User: The target is the regulatory protein RecX from Lachnospiraceae, and the binder is a nanobody. What is the site like?

Target sequence: MTVTDITEISKKKSKVFLDTDLCFALYKSELRTYRIEKNAEISQECYDTLMNEVLLKRAKLRCMNLLKSRDYTEYQLRIKLRQGVYPEEIIDAAIAYVASYGYVNDFRYAQNYIEYAGNTKSRRQIENSLASKGVSKDTIEHAYEQCSEEDSVTAEEELIHRLLEKKHFDREHATYEECQKMIGFLYRRGFVPDKIYKAVGRCEE

Starting nanobody: EVQLVESGGGLVQTGDSLRLSCAASGSTSDIFQMAWFRQAPGKQRELVARVILRGYIDYADFAKVRFTISRDTAKQTVYLQMSSLRPEDTAVYYCAVDVLLPEYWGQGTQVTVSS

In silico complex, binder last:
Amino acid sequence: MTVTDITEISKKKSKVFLDTDLCFALYKSELRTYRIEKNAEISQECYDTLMNEVLLKRAKLRCMNLLKSRDYTEYQLRIKLRQGVYPEEIIDAAIAYVASYGYVNDFRYAQNYIEYAGNTKSRRQIENSLASKGVSKDTIEHAYEQCSEEDSVTAEEELIHRLLEKKHFDREHATYEECQKMIGFLYRRGFVPDKIYKAVGRCEE
Amino acid sequence: EVQLVESGGGLVQTGDSLRLSCAASGSTSDIFQMAWFRQAPGKQRELVARVILRGYIDYADFAKVRFTISRDTAKQTVYLQMSSLRPEDTAVYYCAVDVLLPEYWGQGTQVTVSS
């Protein structure tokens, strides 16, 4: 296989293009070590070394360095690795490695997020956020199935009451207009009508 | 490099408790996992329990109720508290540490549970 182009990404890194339509980033020191130049032929042995001993190890290290500081979803790691110009096969292998040891785990991520965010966000808000982070619908549903029904109901009702307190809503002295505004506010935040009416009451003249 | 020293194995009776220790030394700043594995005669090595990043713990099904893993981060030491031991728990218990590559293993400590 032949190097068709090399373009600079930064002072230290270059993007290497092969005649197989594959591209990846190497440090300039690696270009010298492996004699990677425009129009140079790359042996199968050199290619295998670049993929398995240089790029794969570097991608694994990148994932682990990210995971050292906080949890990520598999999708978030994939996005980070794409920014580093790794081939998709290398990205797949690096993510599979960190997943096989439990260093990344979308179900655990969802459980922790539900527990943490349940004090400040409705279930619908949490589901939307998890989906935007690349957690599958089935994983989200499974994470909620593991939560106690009583704990989930209690947390959401307490969240509604906390929001009412923050808005200085006085159920006993609220005007019709104040009640209607509050019901609309809670409805738009994704709370279910039954819980809204339980907390706010019926706004009657 | 990481060096591992296991201790706490021995001969005990059914129903007894035993605490295994594994101390890690050397280049320990980048440890991602500390784990216990075991290998009974004629069987494959199997995970018992592990502590991974941010203190997440993973147990094999057979260990969930009777065994407890813990880590002393200051000493870089992992412990396996084994309770209600049975003859089926007889094995060599190995400590393992992952620092990306390579993975490091202890020499193993023998646990023998008599009837």

Model: It is mostly helical, spanning parts of RecX K57 to S69 and Y97 to N112, with R70, D71, G102 and Y103 in loops. Numbering runs sequentially along each chain, without an antibody scheme. All structures and effects here are computed, not measured by experiment.

User: Is the R50Y mutant predicted to bind RecX worse?

Model: Yes, far worse. In CDR2, R50 rests against target Y101, whereas the mutant cannot be placed reliably. A rigid ring may fit poorly where a flexible arginine lies. The starting design remains the reference, our best so far.

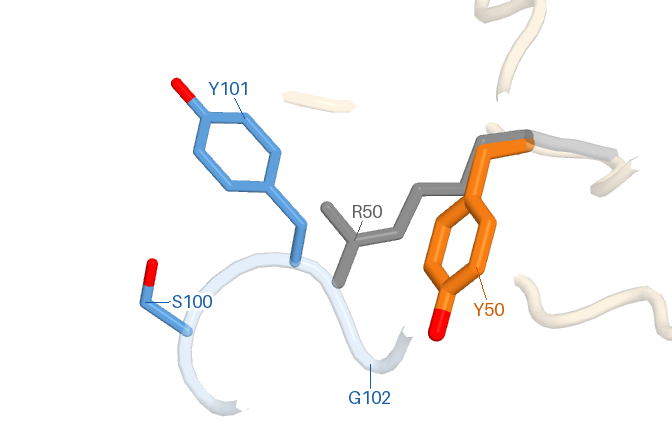
R50Y overlaid on the earlier pose near target S100, Y101 and G102, with the old side chain gray, the new one orange and target residues blue. Dashes in these pictures mark polar contacts in a single prediction; the text follows the consensus of the predictions, so the two can differ.

User: Evaluate F32M/L53V: better binder, worse binder, or equivalent?

Model: A better binder, as predicted, and the new reference. In CDR1, M32 keeps phenylalanine's contacts with target M64 and Y103 but leaves K68. In CDR2, V53 meets target K68 instead of L67. Binder Q33 gains a hydrogen bond to target Y103, though L100 loses target L61 and R54 nears the similarly charged target R108. Neither substitution can be credited alone.

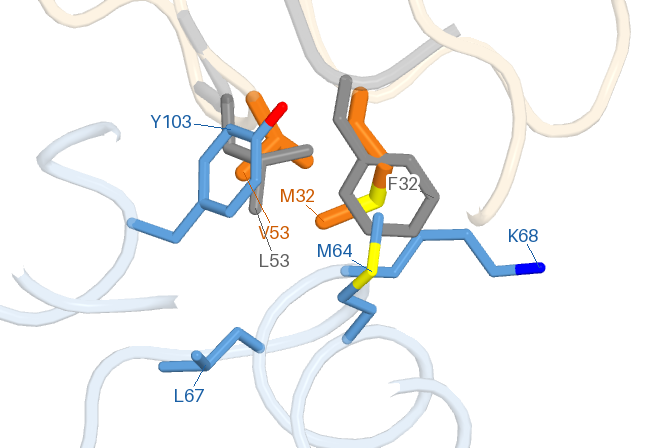
F32M/L53V with target M64, L67, K68 and Y103.

User: Does D30E/L101I hurt binding?

Model: Yes, it hurts predicted binding badly. In the reference, CDR1's D30 forms a salt bridge with target K68, and CDR3's L101 nestles among target K57, K60, L61, M64 and Y97. The mutant has no dependable binding mode. Charge and hydrophobicity are preserved, so length or branching may matter at one or both positions.

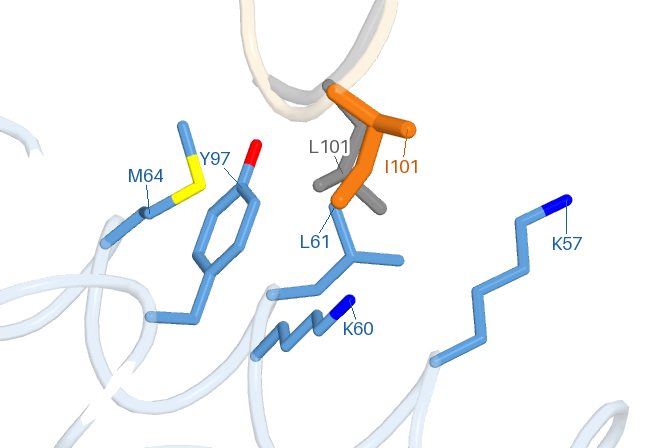
L101I with target K57, K60, L61, M64 and Y97.

User: What happens to binding in the I52Y mutant?

Model: It likely goes down sharply. Like isoleucine, this CDR2 tyrosine lies against target G102 and Y103, and it adds a hydrogen bond to Y101's backbone. However, binder R54 shifts toward target S69, losing its backbone bonds to L67 and R70 and its packing against D71. The larger ring may disturb the loop more than its new bond repays.

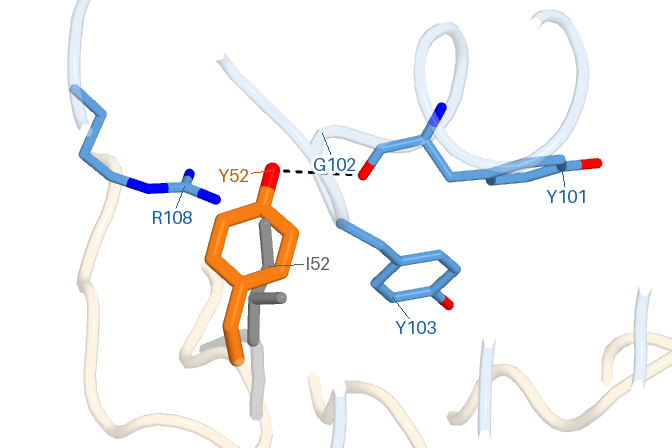
I52Y with target Y101, G102, Y103 and R108.

User: How is the thermodynamic favourability of binding affected by R50S/R54Y?

Model: It is predicted to fall steeply. In the reference, R50 hydrogen-bonds to the backbone of target Y101, and R54 pairs with target D71. Without these CDR2 arginines, no convincing complex emerges. Losing either polar interaction could be responsible.

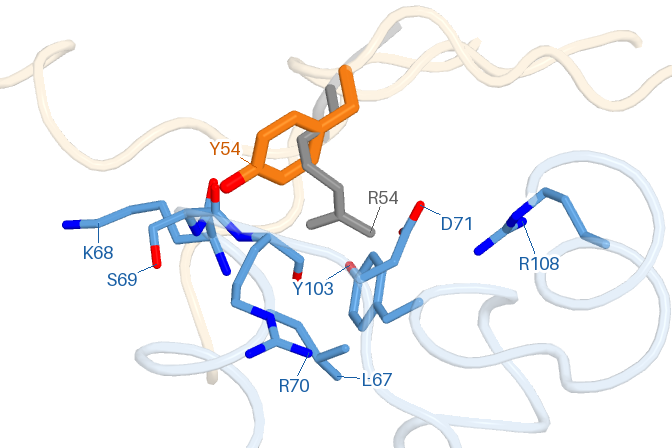
R54Y overlaid on the earlier pose, with target L67 through D71, Y103 and R108.

User: Would you expect R50L/L100F to destabilise the complex?

Model: Yes, it is likely much less stable. Leucine cannot make arginine's side-chain hydrogen bonds, and phenylalanine adds bulk where CDR3's L100 touches target M64. The mutant's placement is uncertain, so both explanations are tentative.

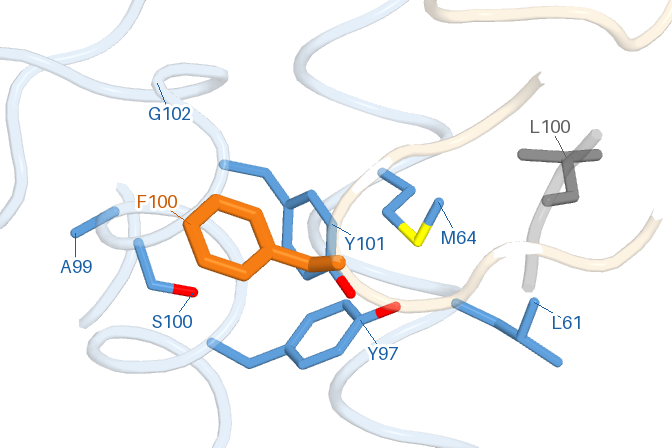
L100F overlaid on the earlier pose, near target L61, M64, Y97 and Y101.

User: Is R50L/D98R going to bind worse?

Model: Yes, it is predicted to bind worse. L50 has no lasting contact to replace arginine's hold on target Y101. In CDR3, R98 trades aspartate's hydrogen bond to target Y103 for bonding and packing with Y101. Binder Q33 also loses its bond to target Y103. This pair alone cannot show which substitution is costly.

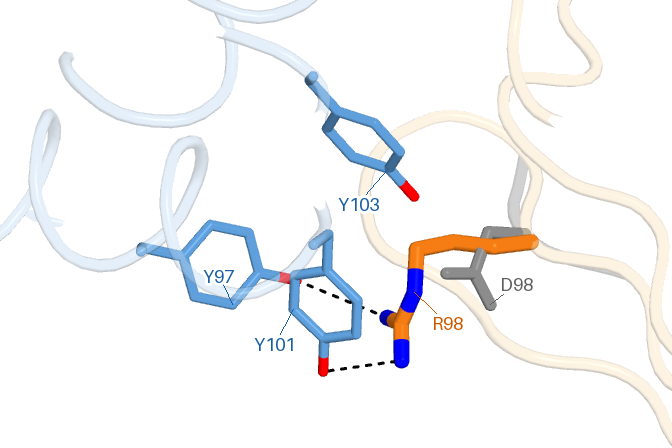
D98R, from R50L/D98R, with target Y97, Y101 and Y103.

User: Is Y56V a better binder, a worse one, or equivalent?

Model: A far worse binder, by prediction. CDR2's Y56 hydrogen-bonds to target D71 and N112 and leans against D71 and R108. Valine retains only the R108 contact, presumably because it lacks both the reach and the hydroxyl.

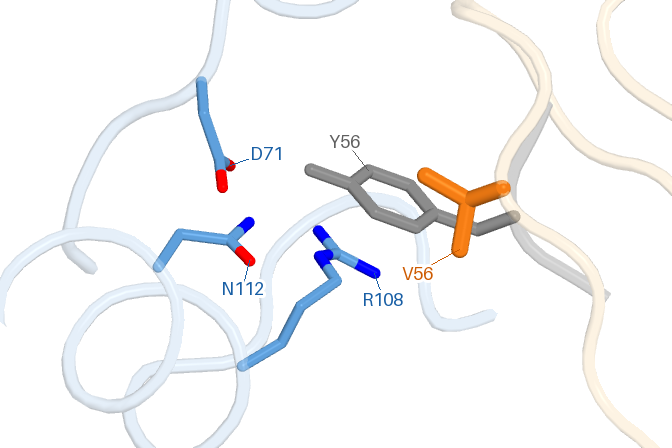
Y56V with target D71, R108 and N112.

User: Does D98R alone hurt binding?

Model: No, it helps predicted binding greatly, and this mutant becomes the reference. Where D98 bonds to target Y103, the longer arginine hydrogen-bonds to Y97 and Y101 and lies against Y101. Its flat, charged tip plausibly suits these tyrosines. Binder V53 and R54 gain contacts with target Y103, and L100 regains target L61. This points to R50L as the liability in R50L/D98R.

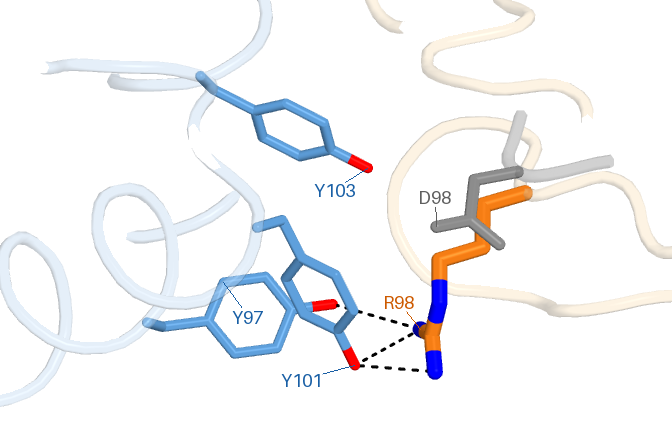
D98R with target Y97, Y101 and Y103.

User: What happens to binding with S29D/Q33M?

Model: It likely stays put, so the reference stands. In CDR1, S29 only grazes target K68, and D29 finds no stable partner. M33 replaces glutamine's hydrogen bond to target Y103 with packing, possibly an even trade.

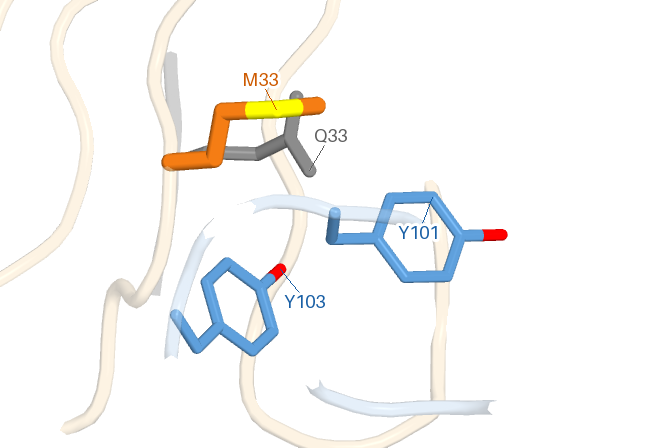
Q33M, from S29D/Q33M, with target Y101 and Y103.

User: How does M32W affect the favourability of binding?

Model: It is essentially unaffected in the prediction, so M32 stays. Tryptophan adds target L67 to methionine's contacts with M64, K68 and Y103. Meanwhile, binder Q33 loses its bond to target Y103, and V53 parts from target K68 and Y103. The gain and losses may cancel.

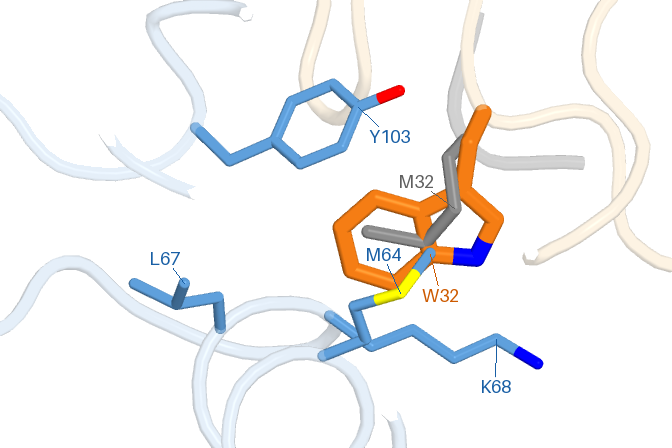
M32W with target M64, L67, K68 and Y103.

User: Would you expect Q33M/P102T to destabilise the complex?

Model: No, the complex is likely stabilised, making this the reference. M33 gives up the hydrogen bond to target Y103 and just brushes Y101 and Y103. CDR3 position 102 has no persistent contact as proline or threonine. Binder R50 regains its bond to target Y101's backbone, while R54 loses one to Y103's. These contacts do not clearly explain the improvement.

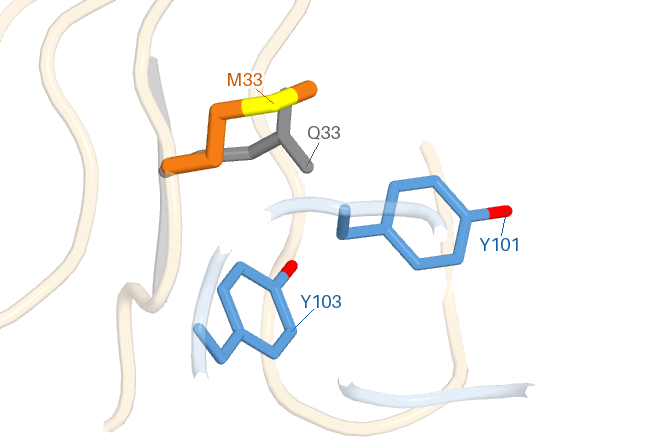
Q33M, from Q33M/P102T, with target Y101 and Y103.

User: Is the Y56E mutant going to bind worse?

Model: Yes, predicted binding is worse. Glutamate touches target R108 but loses tyrosine's hydrogen bonds to D71 and N112, and binder V53 slips off target Y103. As with valine, touching R108 seems insufficient.

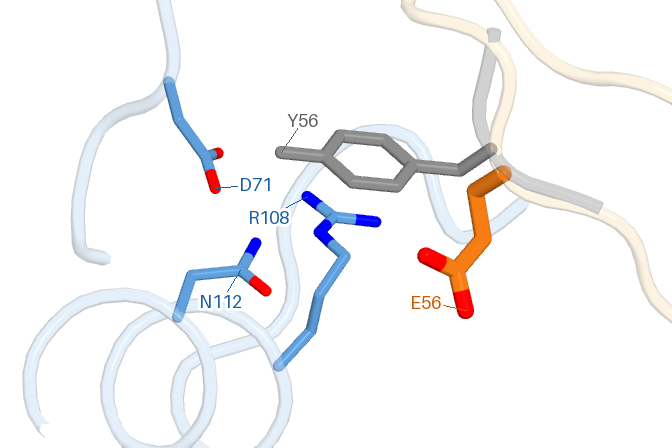
Y56E with target D71, R108 and N112.

User: Evaluate R54Y/R98F: better, worse, or equivalent?

Model: A worse binder, as modelled. Y54 packs and hydrogen-bonds along the target backbone from L67 to R70, but arginine's salt bridge to D71 is gone. F98 still touches target Y101, without the hydrogen bonds to Y97 and Y101. Binder V53 and Y56 also lose packing. The new contacts apparently fail to compensate, though the two substitutions cannot be separated.

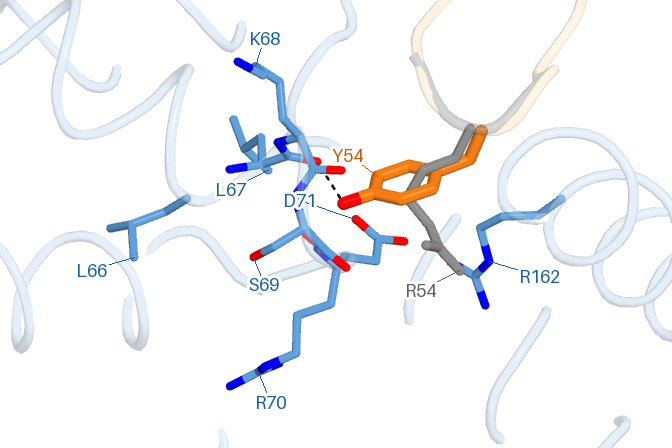
R54Y with the old binder overlaid on the new pose, showing target L66 through D71 and R162.

User: Does D30Q/R54D hurt binding?

Model: Yes, predicted binding suffers severely. The mutant has no trustworthy placement. Glutamine removes the charge that pairs with target K68, and aspartate puts a negative charge where R54 pairs with the acidic target D71. Either could contribute.

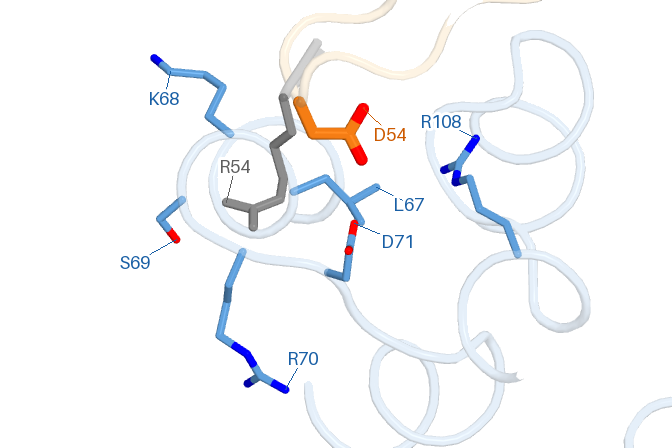
R54D overlaid on the earlier pose, with target L67 through D71 and R108.

User: Which design comes out best overall?

Model: The one carrying F32M/Q33M/L53V/D98R/P102T. It is predicted to bind far better than the start, with a confidently modelled interface.

Final nanobody: EVQLVESGGGLVQTGDSLRLSCAASGSTSDIMMMAWFRQAPGKQRELVARVIVRGYIDYADFAKVRFTISRDTAKQTVYLQMSSLRPEDTAVYYCAVRVLLTEYWGQGTQVTVSS

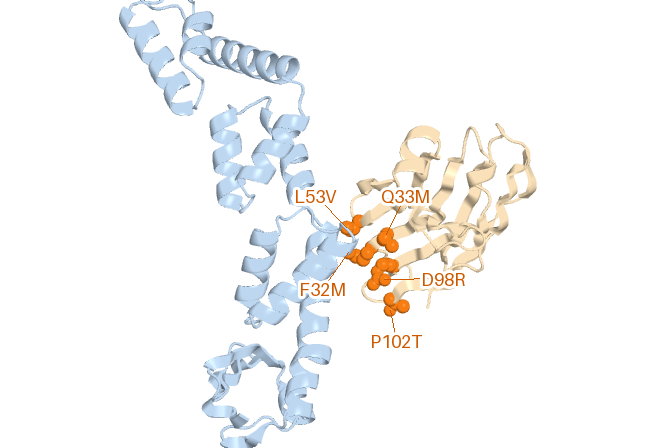
The whole final complex, with RecX pale blue, the nanobody pale orange and side chains that differ from the start as orange spheres.

User: What does this target want from a binder?

Model: The predictions favour arginines around target Y101. Binder R98, the clearest single gain, bonds to target Y97 and Y101, while R50 holds Y101's backbone. Every mutant that replaces R50 fares worse. Binder position 56 favours tyrosine, reaching target D71 and N112, over valine or glutamate. Position 52 favours isoleucine over bulky tyrosine against target G102 and Y103.

The favoured design also keeps two salt bridges, binder D30 to target K68 and binder R54 to target D71. Its leucines at 100 and 101 cover the target helix around L61 and M64. Evidence for these four positions comes only from paired substitutions. Nonpolar binder M32 and V53 lie against target K68 and Y103, and tryptophan at 32 brings no predicted benefit.

Overall, the predictions argue against removing those complementary charges or adding aromatic bulk merely to gain contacts, since neighbouring residues can lose theirs.